# Nanobody edits at the rhodanese domain of centrosomal protein of 41 kDa B

A phenylalanine on an early strand of the target lay at the centre of the modelled site, approached by all three complementarity-determining regions (CDRs) of a nanobody. The target was the rhodanese domain of centrosomal protein of 41 kDa B from Xenopus laevis. Every structure described here, and every gain or loss, was estimated by computation rather than measured.

Target sequence: EDCPFLLLDVRDRDSYDQCHIVGARNYPTAMLSRTMNPFTSEILEYRNAHGKIIILYDEDERIASQAATTMCERGFENLFMLSGGLKVISQKFPQGLT

Starting nanobody: QVQLVESGGGLVQAGGSLRLSCAASGSNLSNDPMGWYRQAPGKERELVAAIISILGVRYYADSVKGRFTISRDNAKNTVYLQMNSLKPEDTAVYYCAAYRGFRPASYWGQGTQVTVSS

Predicted starting complex, target first:
């Protein structure tokens, strides 16, 4: 049984490599902006799949909210944002970061 | 070795409540997603609820929204499923699962039977 949650860090690769939530995949907005194949196979497996949700985050919600809007416009209905982004998580749960 | 042990199942009348517990041992799973599945006779196993407590994220199947609540006690390394307003359709074996590193479920409990009589 696949994990119900797909966690996507939408910051750039350098930010992701420095520190991110354990288990998150990097999905920077440059990938979302592509005209060809903007979505990975894993993202497509989770798109509107029963019993699965996609969670986006960035540092503070700014970039994540833009990405969420774009993905919703392209038919994603199971999309959520992490409230407060990485700033909140790093304060409350530093052990959940790599 | 990680072990998950469910408890709290039993026989209850429709409209009643039960609280299931899933105690984890052998490793700290506080940062990992945890889920409750159920399987009724002749049906496929279905996800009922899931939690990532560190992120404050919870998921519920449409069939249980508003009636079931998932929560986690990190100090006890235990995940709970509070089941209210139970219906005969909720009758199933309930399984707890853990998703180490957001990978497919690597750990399962043995299950606890919930039977809701009309």
């Amino acid at each position: 049984e696949d994990c119900p949650f797909l966690l996507l860090d939408v910051r750039d690769r350098d930010s992701y490599d420095q520190c991110h939530i354990v288990g998150a995949r990097n999905y920077p907005t440059a990938m979302l902006s592509r005209t060809m194949n903007p979505f990975t196979s894993e993202i497509l497996e989770y798109r509107n799949a029963h019993g699965k949700i996609i969670i986006l985050y960035d540092e503070d919600e700014r970039i994540a909210s833009q990405a969420a809007t774009t993905m919703c416009e392209r038919g994603f209905e199971n999309l959520f944002m992490l409230s407060g982004g990485l700033k909140v998580i790093s304060q409350k749960f530093p052990q959940g970061l790599t | 070795q990680v072990q998950l042990v469910e408890s709290g199942g039993g026989l209850v009348q429709a409209g009643g409540s039960l609280r299931l517990s899933c105690a984890a041992s052998g490793s700290n799973l506080s940062n990992d997603p945890m889920g409750w599945y159920r399987q009724a006779p002749g049906k496929e196993r279905e996800l009922v609820a899931a939690i990532i407590s560190i992120l404050g994220v919870r998921y519920y199947a449409d069939s249980v929204k508003g009636r079931f609540t998932i929560s986690r006690d990190n100090a006890k390394n235990t995940v709970y499923l509070q089941m209210n307003s139970l219906k005969p359709e909720d009758t199933a074996v309930y399984y707890c699962a853990a998703y180490r590193g957001f990978r497919p479920a690597s750990y399962w409990g043995q299950g606890t039977q919930v039977t809701v009589s009309s």

Residues were numbered sequentially along each chain, without an antibody numbering scheme. The central phenylalanine, target Phe5, followed a short loop running from Glu1 to Pro4, which met the nanobody's CDR3 and framework. CDR2 reached across Phe5 to a hydrophobic surface that included target Leu7, Ile21, Ile55, Leu82, Ile89 and Phe93. In CDR1, Asn31 hydrogen-bonded to the backbone of target Gln95.

Each variant was built on the running best, initially the starting nanobody, and compared with it. Edits were carried forward only when the variant improved on that design.

## Y99V/P104N

Y99V/P104N, both in CDR3, had a strongly negative predicted effect. Binder Tyr99 had rested against target Asp2, Cys3 and Pro4, while Pro104 only grazed the same loop. The variant could not be placed reliably, so its contacts were unknown. Losing the aromatic surface or the proline's backbone restraint could each have contributed.

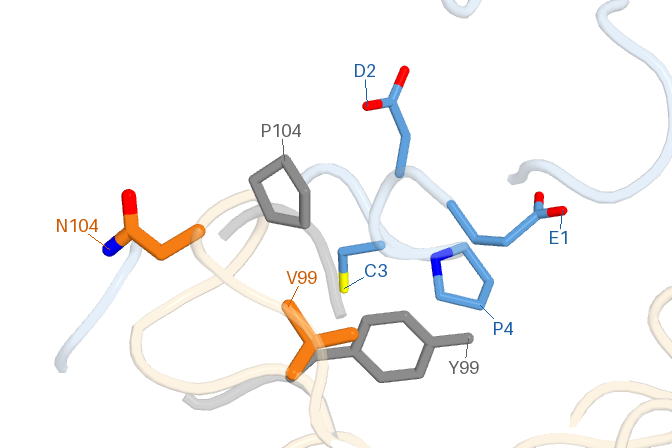
Y99V/P104N laid onto the earlier design's pose beside target Glu1 to Pro4, with old side chains gray, new ones orange and target residues blue. These views use one predicted model apiece and draw its polar contacts as dashes; only those that persist from model to model count as bonds in the text.

## P33W/I51T

For P33W/I51T, the predicted effect was negative and large. Binder Pro33 in CDR1 had fitted against target Cys3 and Phe5, and Ile51 in CDR2 had only brushed Phe5. No trustworthy pose emerged. Tryptophan may have been too bulky for the proline's place, although the polar threonine could also have unsettled CDR2.

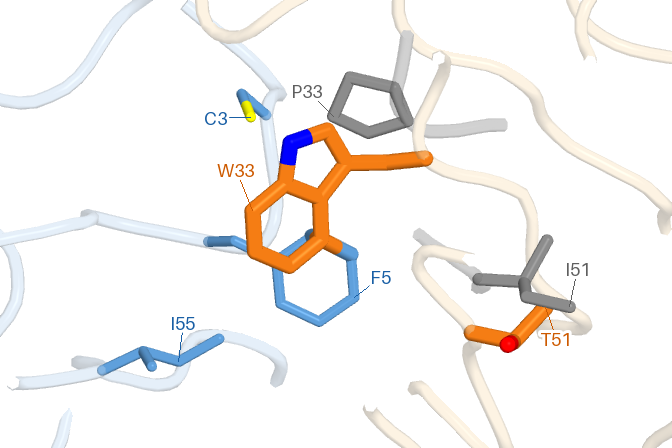
P33W/I51T near target Cys3, Phe5 and Ile55.

## Y59M/F102L

The predicted effect of Y59M/F102L was sharply negative. Binder Tyr59 in CDR2 had contacted target Phe5, Gly51 and Ile53, and Phe102 in CDR3 had covered Cys3, Phe5, Leu7 and Gly23. The variant's placement was too uncertain to interpret. Both edits removed a ring adjoining Phe5, suggesting that hydrophobicity alone could not replace at least one of them.

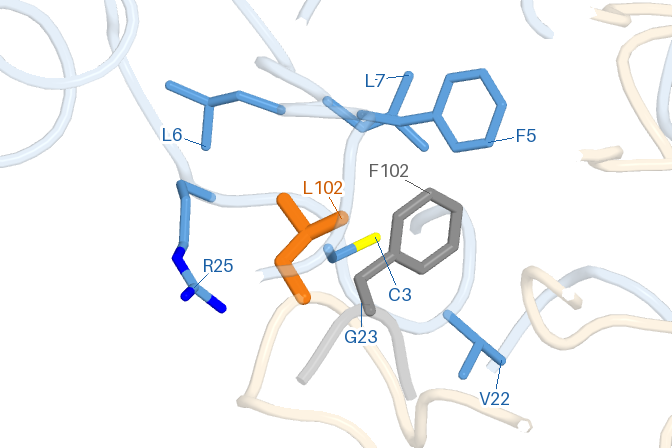
F102L near target Cys3, Phe5, Leu7 and Gly23.

## Y99W/F102Y

Y99W/F102Y had a positive predicted effect and became the running best. Binder Trp99 kept the tyrosine's contacts with target Cys3 and Pro4 and added hydrogen bonding to the backbone of Glu1 and Asp2. Tyr102 met the same residues as the phenylalanine, while binder Ala50 lost contact with Pro4. An indole offers both a broad face and an NH donor, which plausibly suited the loop's exposed backbone, but the two edits were not tested apart.

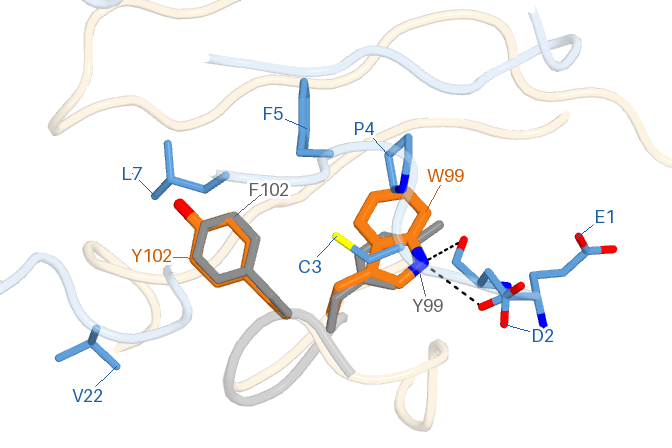
Y99W/F102Y beside target Glu1 to Phe5, Leu7 and Val22.

## I52F/P104S

With I52F/P104S, the predicted effect was negative. Binder Phe52 in CDR2 touched target Phe5, as the isoleucine had, and Ser104 gave up the proline's faint contact with the opening loop. The variant even gained a salt bridge from binder Arg45 to target Glu1 and a hydrogen bond from Tyr102 to the Phe5 backbone. The contacts therefore did not explain the decline.

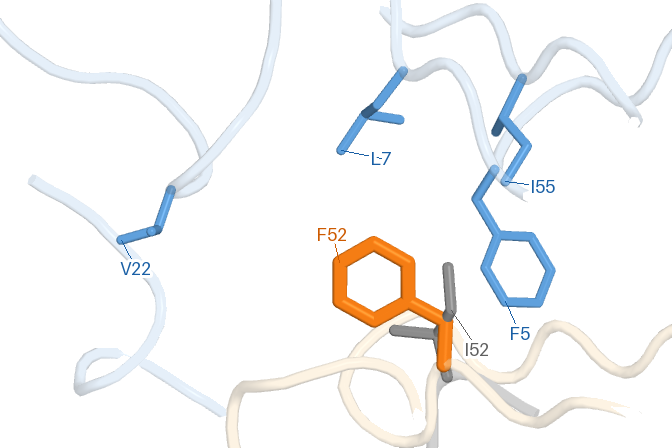
I52F near target Phe5, Leu7, Val22 and Ile55.

## V57I/Y102F

A large negative effect was predicted for V57I/Y102F. Binder Val57 in CDR2 had touched target Phe5 and Ile55, whereas Ile57 met Ile55 and Phe80. Phe102 retained Phe5 and Leu7 but lost Cys3 and Gly23. Binder Pro33, Tyr37 and Tyr59 also lost contact with target Cys3, Glu1 and Phe5, respectively. Although Trp99 now reached Phe5, the scattered losses suggested that two conservative edits had shifted the overall fit.

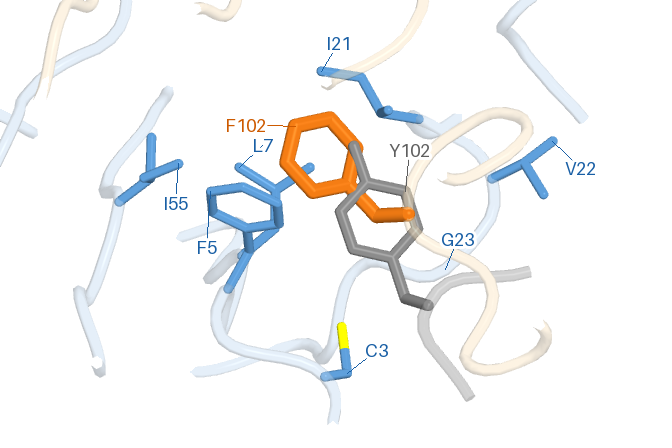
Y102F near target Cys3, Phe5, Leu7 and Gly23.

## S53F/G101N

The predicted effect of S53F/G101N was positive, and both edits joined Trp99 and Tyr102 in the running best. Binder Ser53 in CDR2 had made no consistent contact, but Phe53 lay against target Phe93 at the edge of the site. In CDR3, Gly101 had skimmed target Gly23, and Asn101 lightly touched Val22 and Arg25 as well. Binder Leu47 lost target Gly51, and Tyr59 lost target Ile53. The new aromatic pairing was a plausible source of the gain, though the asparagine may have shared in it.

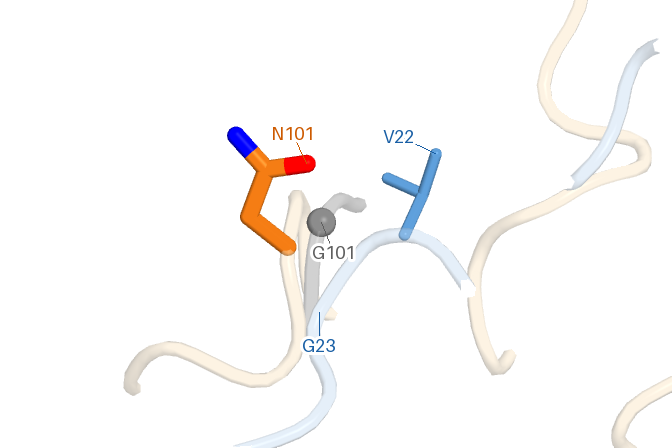
G101N beside target Val22 and Gly23.

## N101F/Y102L

N101F/Y102L produced a strongly negative predicted effect. Binder Phe101 pressed against target Val22 in place of the asparagine's light contacts. Leu102 kept Cys3, Leu7 and Gly23 but no longer reached Phe5, and binder Phe53 parted from target Phe93. Small gains at binder Asn31 and Leu47 did not compensate. As with the earlier leucine at binder position 102, the result was consistent with a preference for a ring beside Phe5.

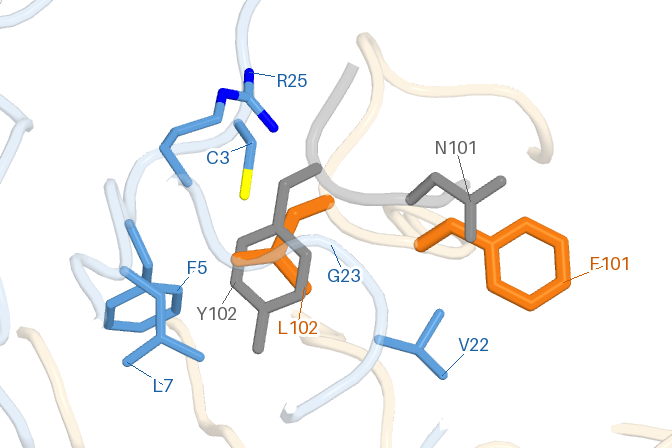
N101F/Y102L near target Cys3, Phe5, Leu7, Val22, Gly23 and Arg25.

## N101I/R103N

For N101I/R103N, both in CDR3, the predicted effect was negative. Binder Ile101 sat firmly against target Val22, while Asn103, like the arginine, scarcely reached Cys3. Binder Phe53 again lost target Phe93. Closer hydrophobic contact with Val22 may have come at the expense of the fit in CDR2, though removing the arginine's charge could also have mattered.

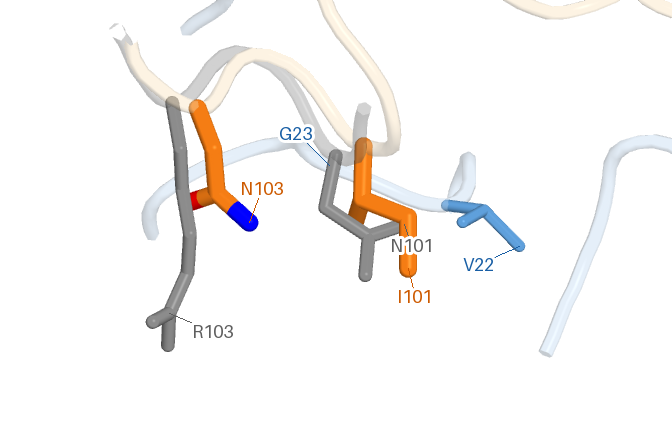
N101I/R103N with target Val22 and Gly23.

## I54L/N101S

The predicted effect was heavily negative for I54L/N101S. Binder Leu54 in CDR2 preserved the isoleucine's contact with target Phe93, but neighbouring Phe53 lost its own. Ser101 still brushed target Val22 and Gly23 but fell short of Arg25. Altered branching beside Phe53 might have disturbed the aromatic pair, yet these modest changes did not fully account for so large a decline.

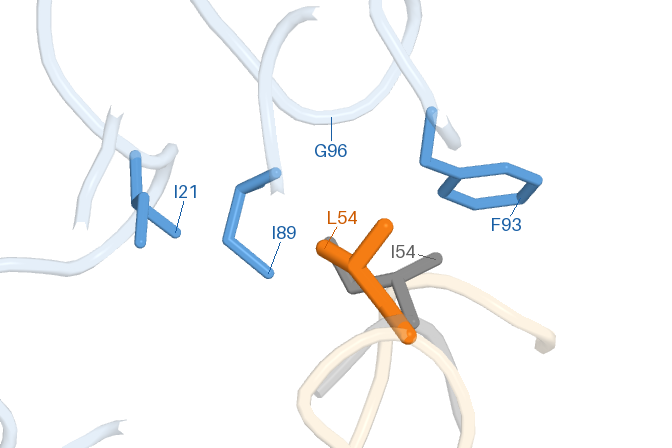
I54L near target Ile21, Ile89, Phe93 and Gly96.

## F53E/W99Y

F53E/W99Y had a large negative predicted effect. Binder Glu53 made only glancing contact with target Phe93, whose nonpolar ring offered little to a carboxylate. Tyr99 lay along target Asp2, Cys3 and Pro4 without the tryptophan's hydrogen bonding to the backbone. Added contacts from binder Ala50 to Pro4 and from Pro104 to Asp2 did not offset the weakening at both ends of the site.

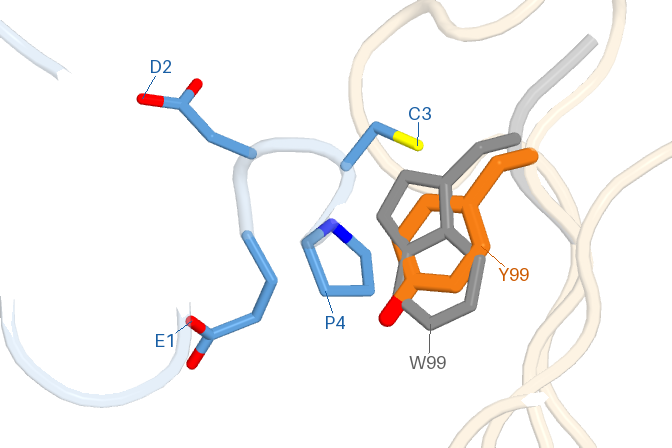
W99Y beside target Glu1 to Pro4.

## F53S/W99F

A negative effect was predicted for F53S/W99F. Binder Ser53 hardly reached target Phe93, and Phe99 covered Asp2 to Pro4 but had no side-chain donor for their backbone. Binder Ala50 regained Pro4, and the Asn101 backbone hydrogen-bonded to target Arg25. The decline was milder than with F53E/W99Y, perhaps because a small neutral residue was easier to accommodate near Phe93 than a charged one, though position 99 differed too.

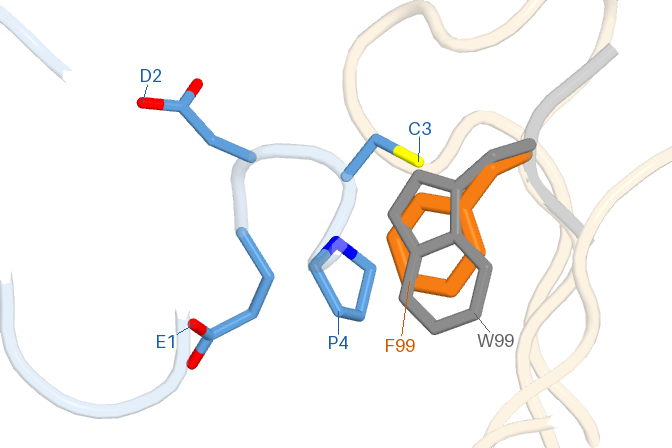
W99F beside target Glu1 to Pro4.

## V57I/N101V

The predicted effect of V57I/N101V was negative. Binder Ile57 retained the valine's contacts with target Phe5 and Ile55, and Val101 skirted Val22, Gly23 and Arg25 much as the asparagine had. With the same partners on both sides, the contacts offered no explanation.

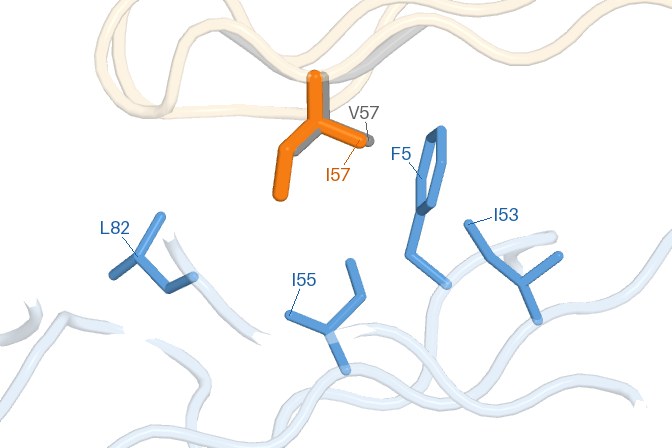
V57I near target Phe5, Ile53, Ile55 and Leu82.

## I51V/V57H

I51V/V57H gave a markedly negative predicted effect. Binder Val51 remained at the fringe of target Phe5, like the isoleucine. His57 left Phe5, lay against target Ile55, Phe80 and Leu82, and hydrogen-bonded to the Met81 backbone. Reaching further thus brought no net benefit. Together with the Ile57 variants, this suggested that compact valine suited the position, although each enlargement came with another edit.

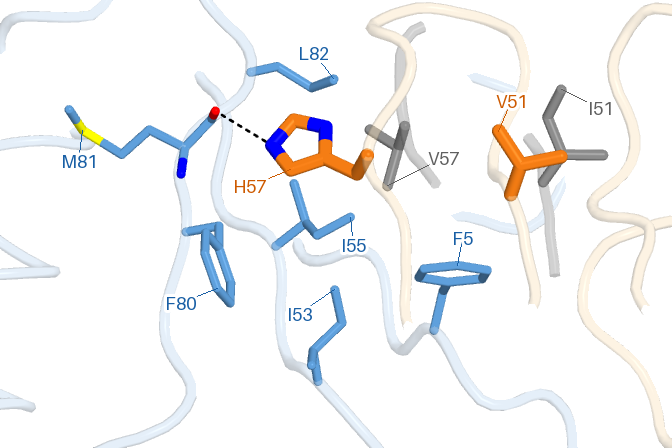
I51V/V57H near target Phe5, Ile55, Phe80, Met81 and Leu82.

## I52V/L55S

With I52V/L55S, the predicted effect was negative. Binder Leu55 had nestled among target Leu7, Ile21, Leu82 and Ile89, whereas Ser55 only grazed Leu82. Binder Val52 kept Phe5 and added target Ile55, and binder Ile54, Val57 and Tyr59 picked up target Ile89, Phe80 and Ile53, respectively. Asn31 lost its hydrogen bond to target Gln95. The neighbours may have partly compensated, but a small polar residue probably left the hydrophobic patch poorly covered.

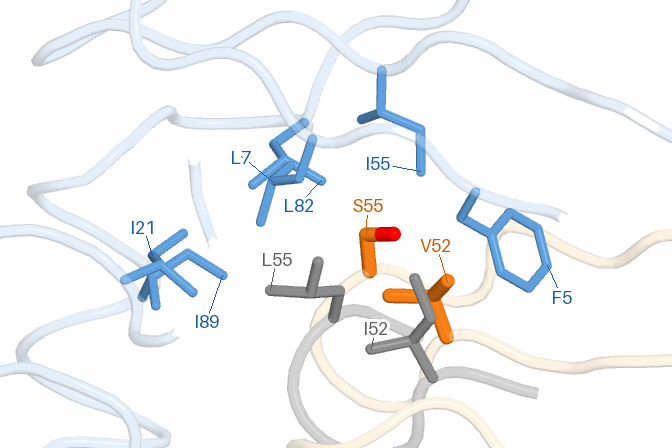
I52V/L55S near target Phe5, Leu7, Ile21, Ile55, Leu82 and Ile89.

## P33S/Y59R

For P33S/Y59R, the predicted effect was strongly negative. Binder Ser33 kept target Phe5 but lost Cys3, while Arg59 kept Phe5 and exchanged target Gly51 for Ile53. Elsewhere, binder Phe53 lost Phe93, Trp99 lost its bond to the Asp2 backbone, and Tyr102 left Phe5, although its backbone bonded to target Arg25. Replacing rigid rings with more flexible polar residues appeared to loosen the wider interface.

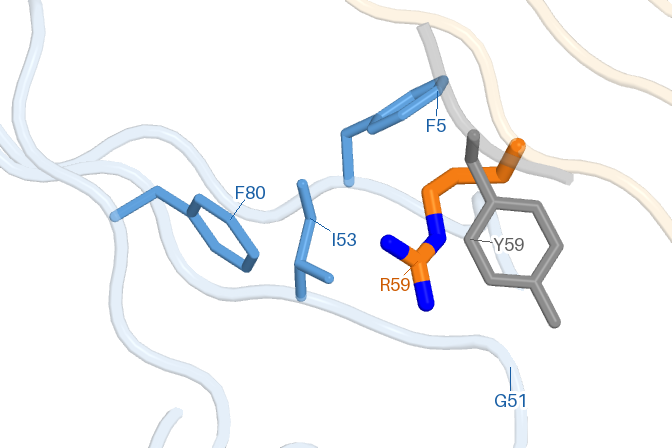
Y59R near target Phe5, Gly51, Ile53 and Phe80.

## W99Y/Y102F

W99Y/Y102F, which restored the starting residues at both positions, had a large negative predicted effect. Binder Tyr99 contacted target Asp2 to Pro4 but lacked the hydrogen bonding to the Glu1 and Asp2 backbone. Phe102 kept the tyrosine's partners, and Tyr59 regained target Ile53. The reversal supported the value of Trp99 and Tyr102 as a pair, with the lost hydrogen bonding as the most visible explanation.

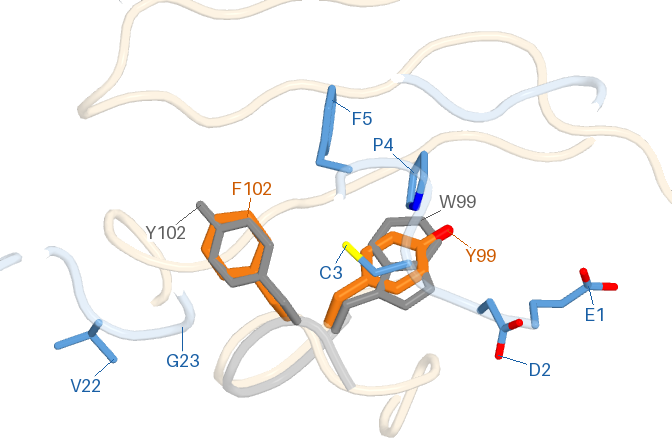
W99Y/Y102F beside target Glu1 to Phe5, Val22 and Gly23.

## The design carrying S53F/Y99W/G101N/F102Y

The best design overall carried S53F/Y99W/G101N/F102Y, and its predicted advantage over the starting nanobody was large. Its interface was modelled with confidence and included a salt bridge between framework Arg45 and target Glu1.

Final nanobody: QVQLVESGGGLVQAGGSLRLSCAASGSNLSNDPMGWYRQAPGKERELVAAIIFILGVRYYADSVKGRFTISRDNAKNTVYLQMNSLKPEDTAVYYCAAWRNYRPASYWGQGTQVTVSS

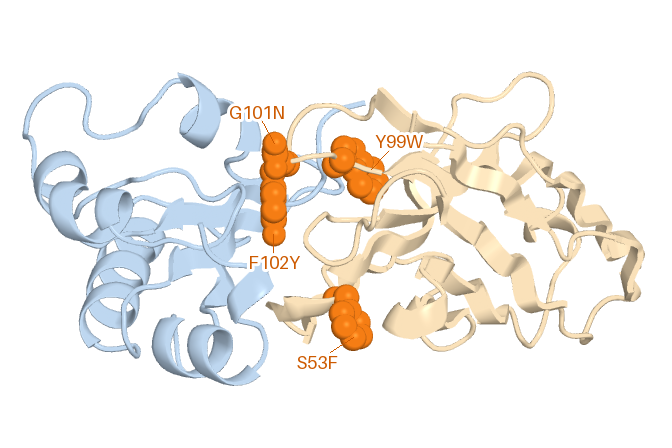
The whole final complex, with the target pale blue, the binder pale orange and the side chains that differ from the start as orange spheres.

## What the predictions favored at this site

The predictions favored a close, largely hydrophobic enclosure of target Phe5, formed by binder Pro33, Ala50, Ile52, Val57, Tyr59 and Tyr102. Compact aliphatic residues suited binder positions 52 and 57, while rings suited 33, 59 and 102. At the target's opening loop, they favored tryptophan at binder position 99, combining a broad face with hydrogen bonding to the backbone, while framework Tyr37, Arg45 and Trp108 surrounded Glu1.

Across the site, they favored leucine at binder position 55 to cover target Leu7, Ile21, Leu82 and Ile89, and the hydrophobic pair Phe53 and Ile54 against target Phe93. At binder position 101, asparagine in light contact with the target's Val22 to Arg25 loop was preferred.

The predictions disfavored variants with leucine at binder position 102, smaller residues at 99, larger residues at 52 or 57, polar residues at 53 or 55, or hydrophobic residues at 101. Because every edit had a partner, these preferences remained inferences. Extra peripheral contacts repeatedly failed to rescue a variant, and the predictions favored holding the target's opening loop, Phe5 and Phe93 at the same time.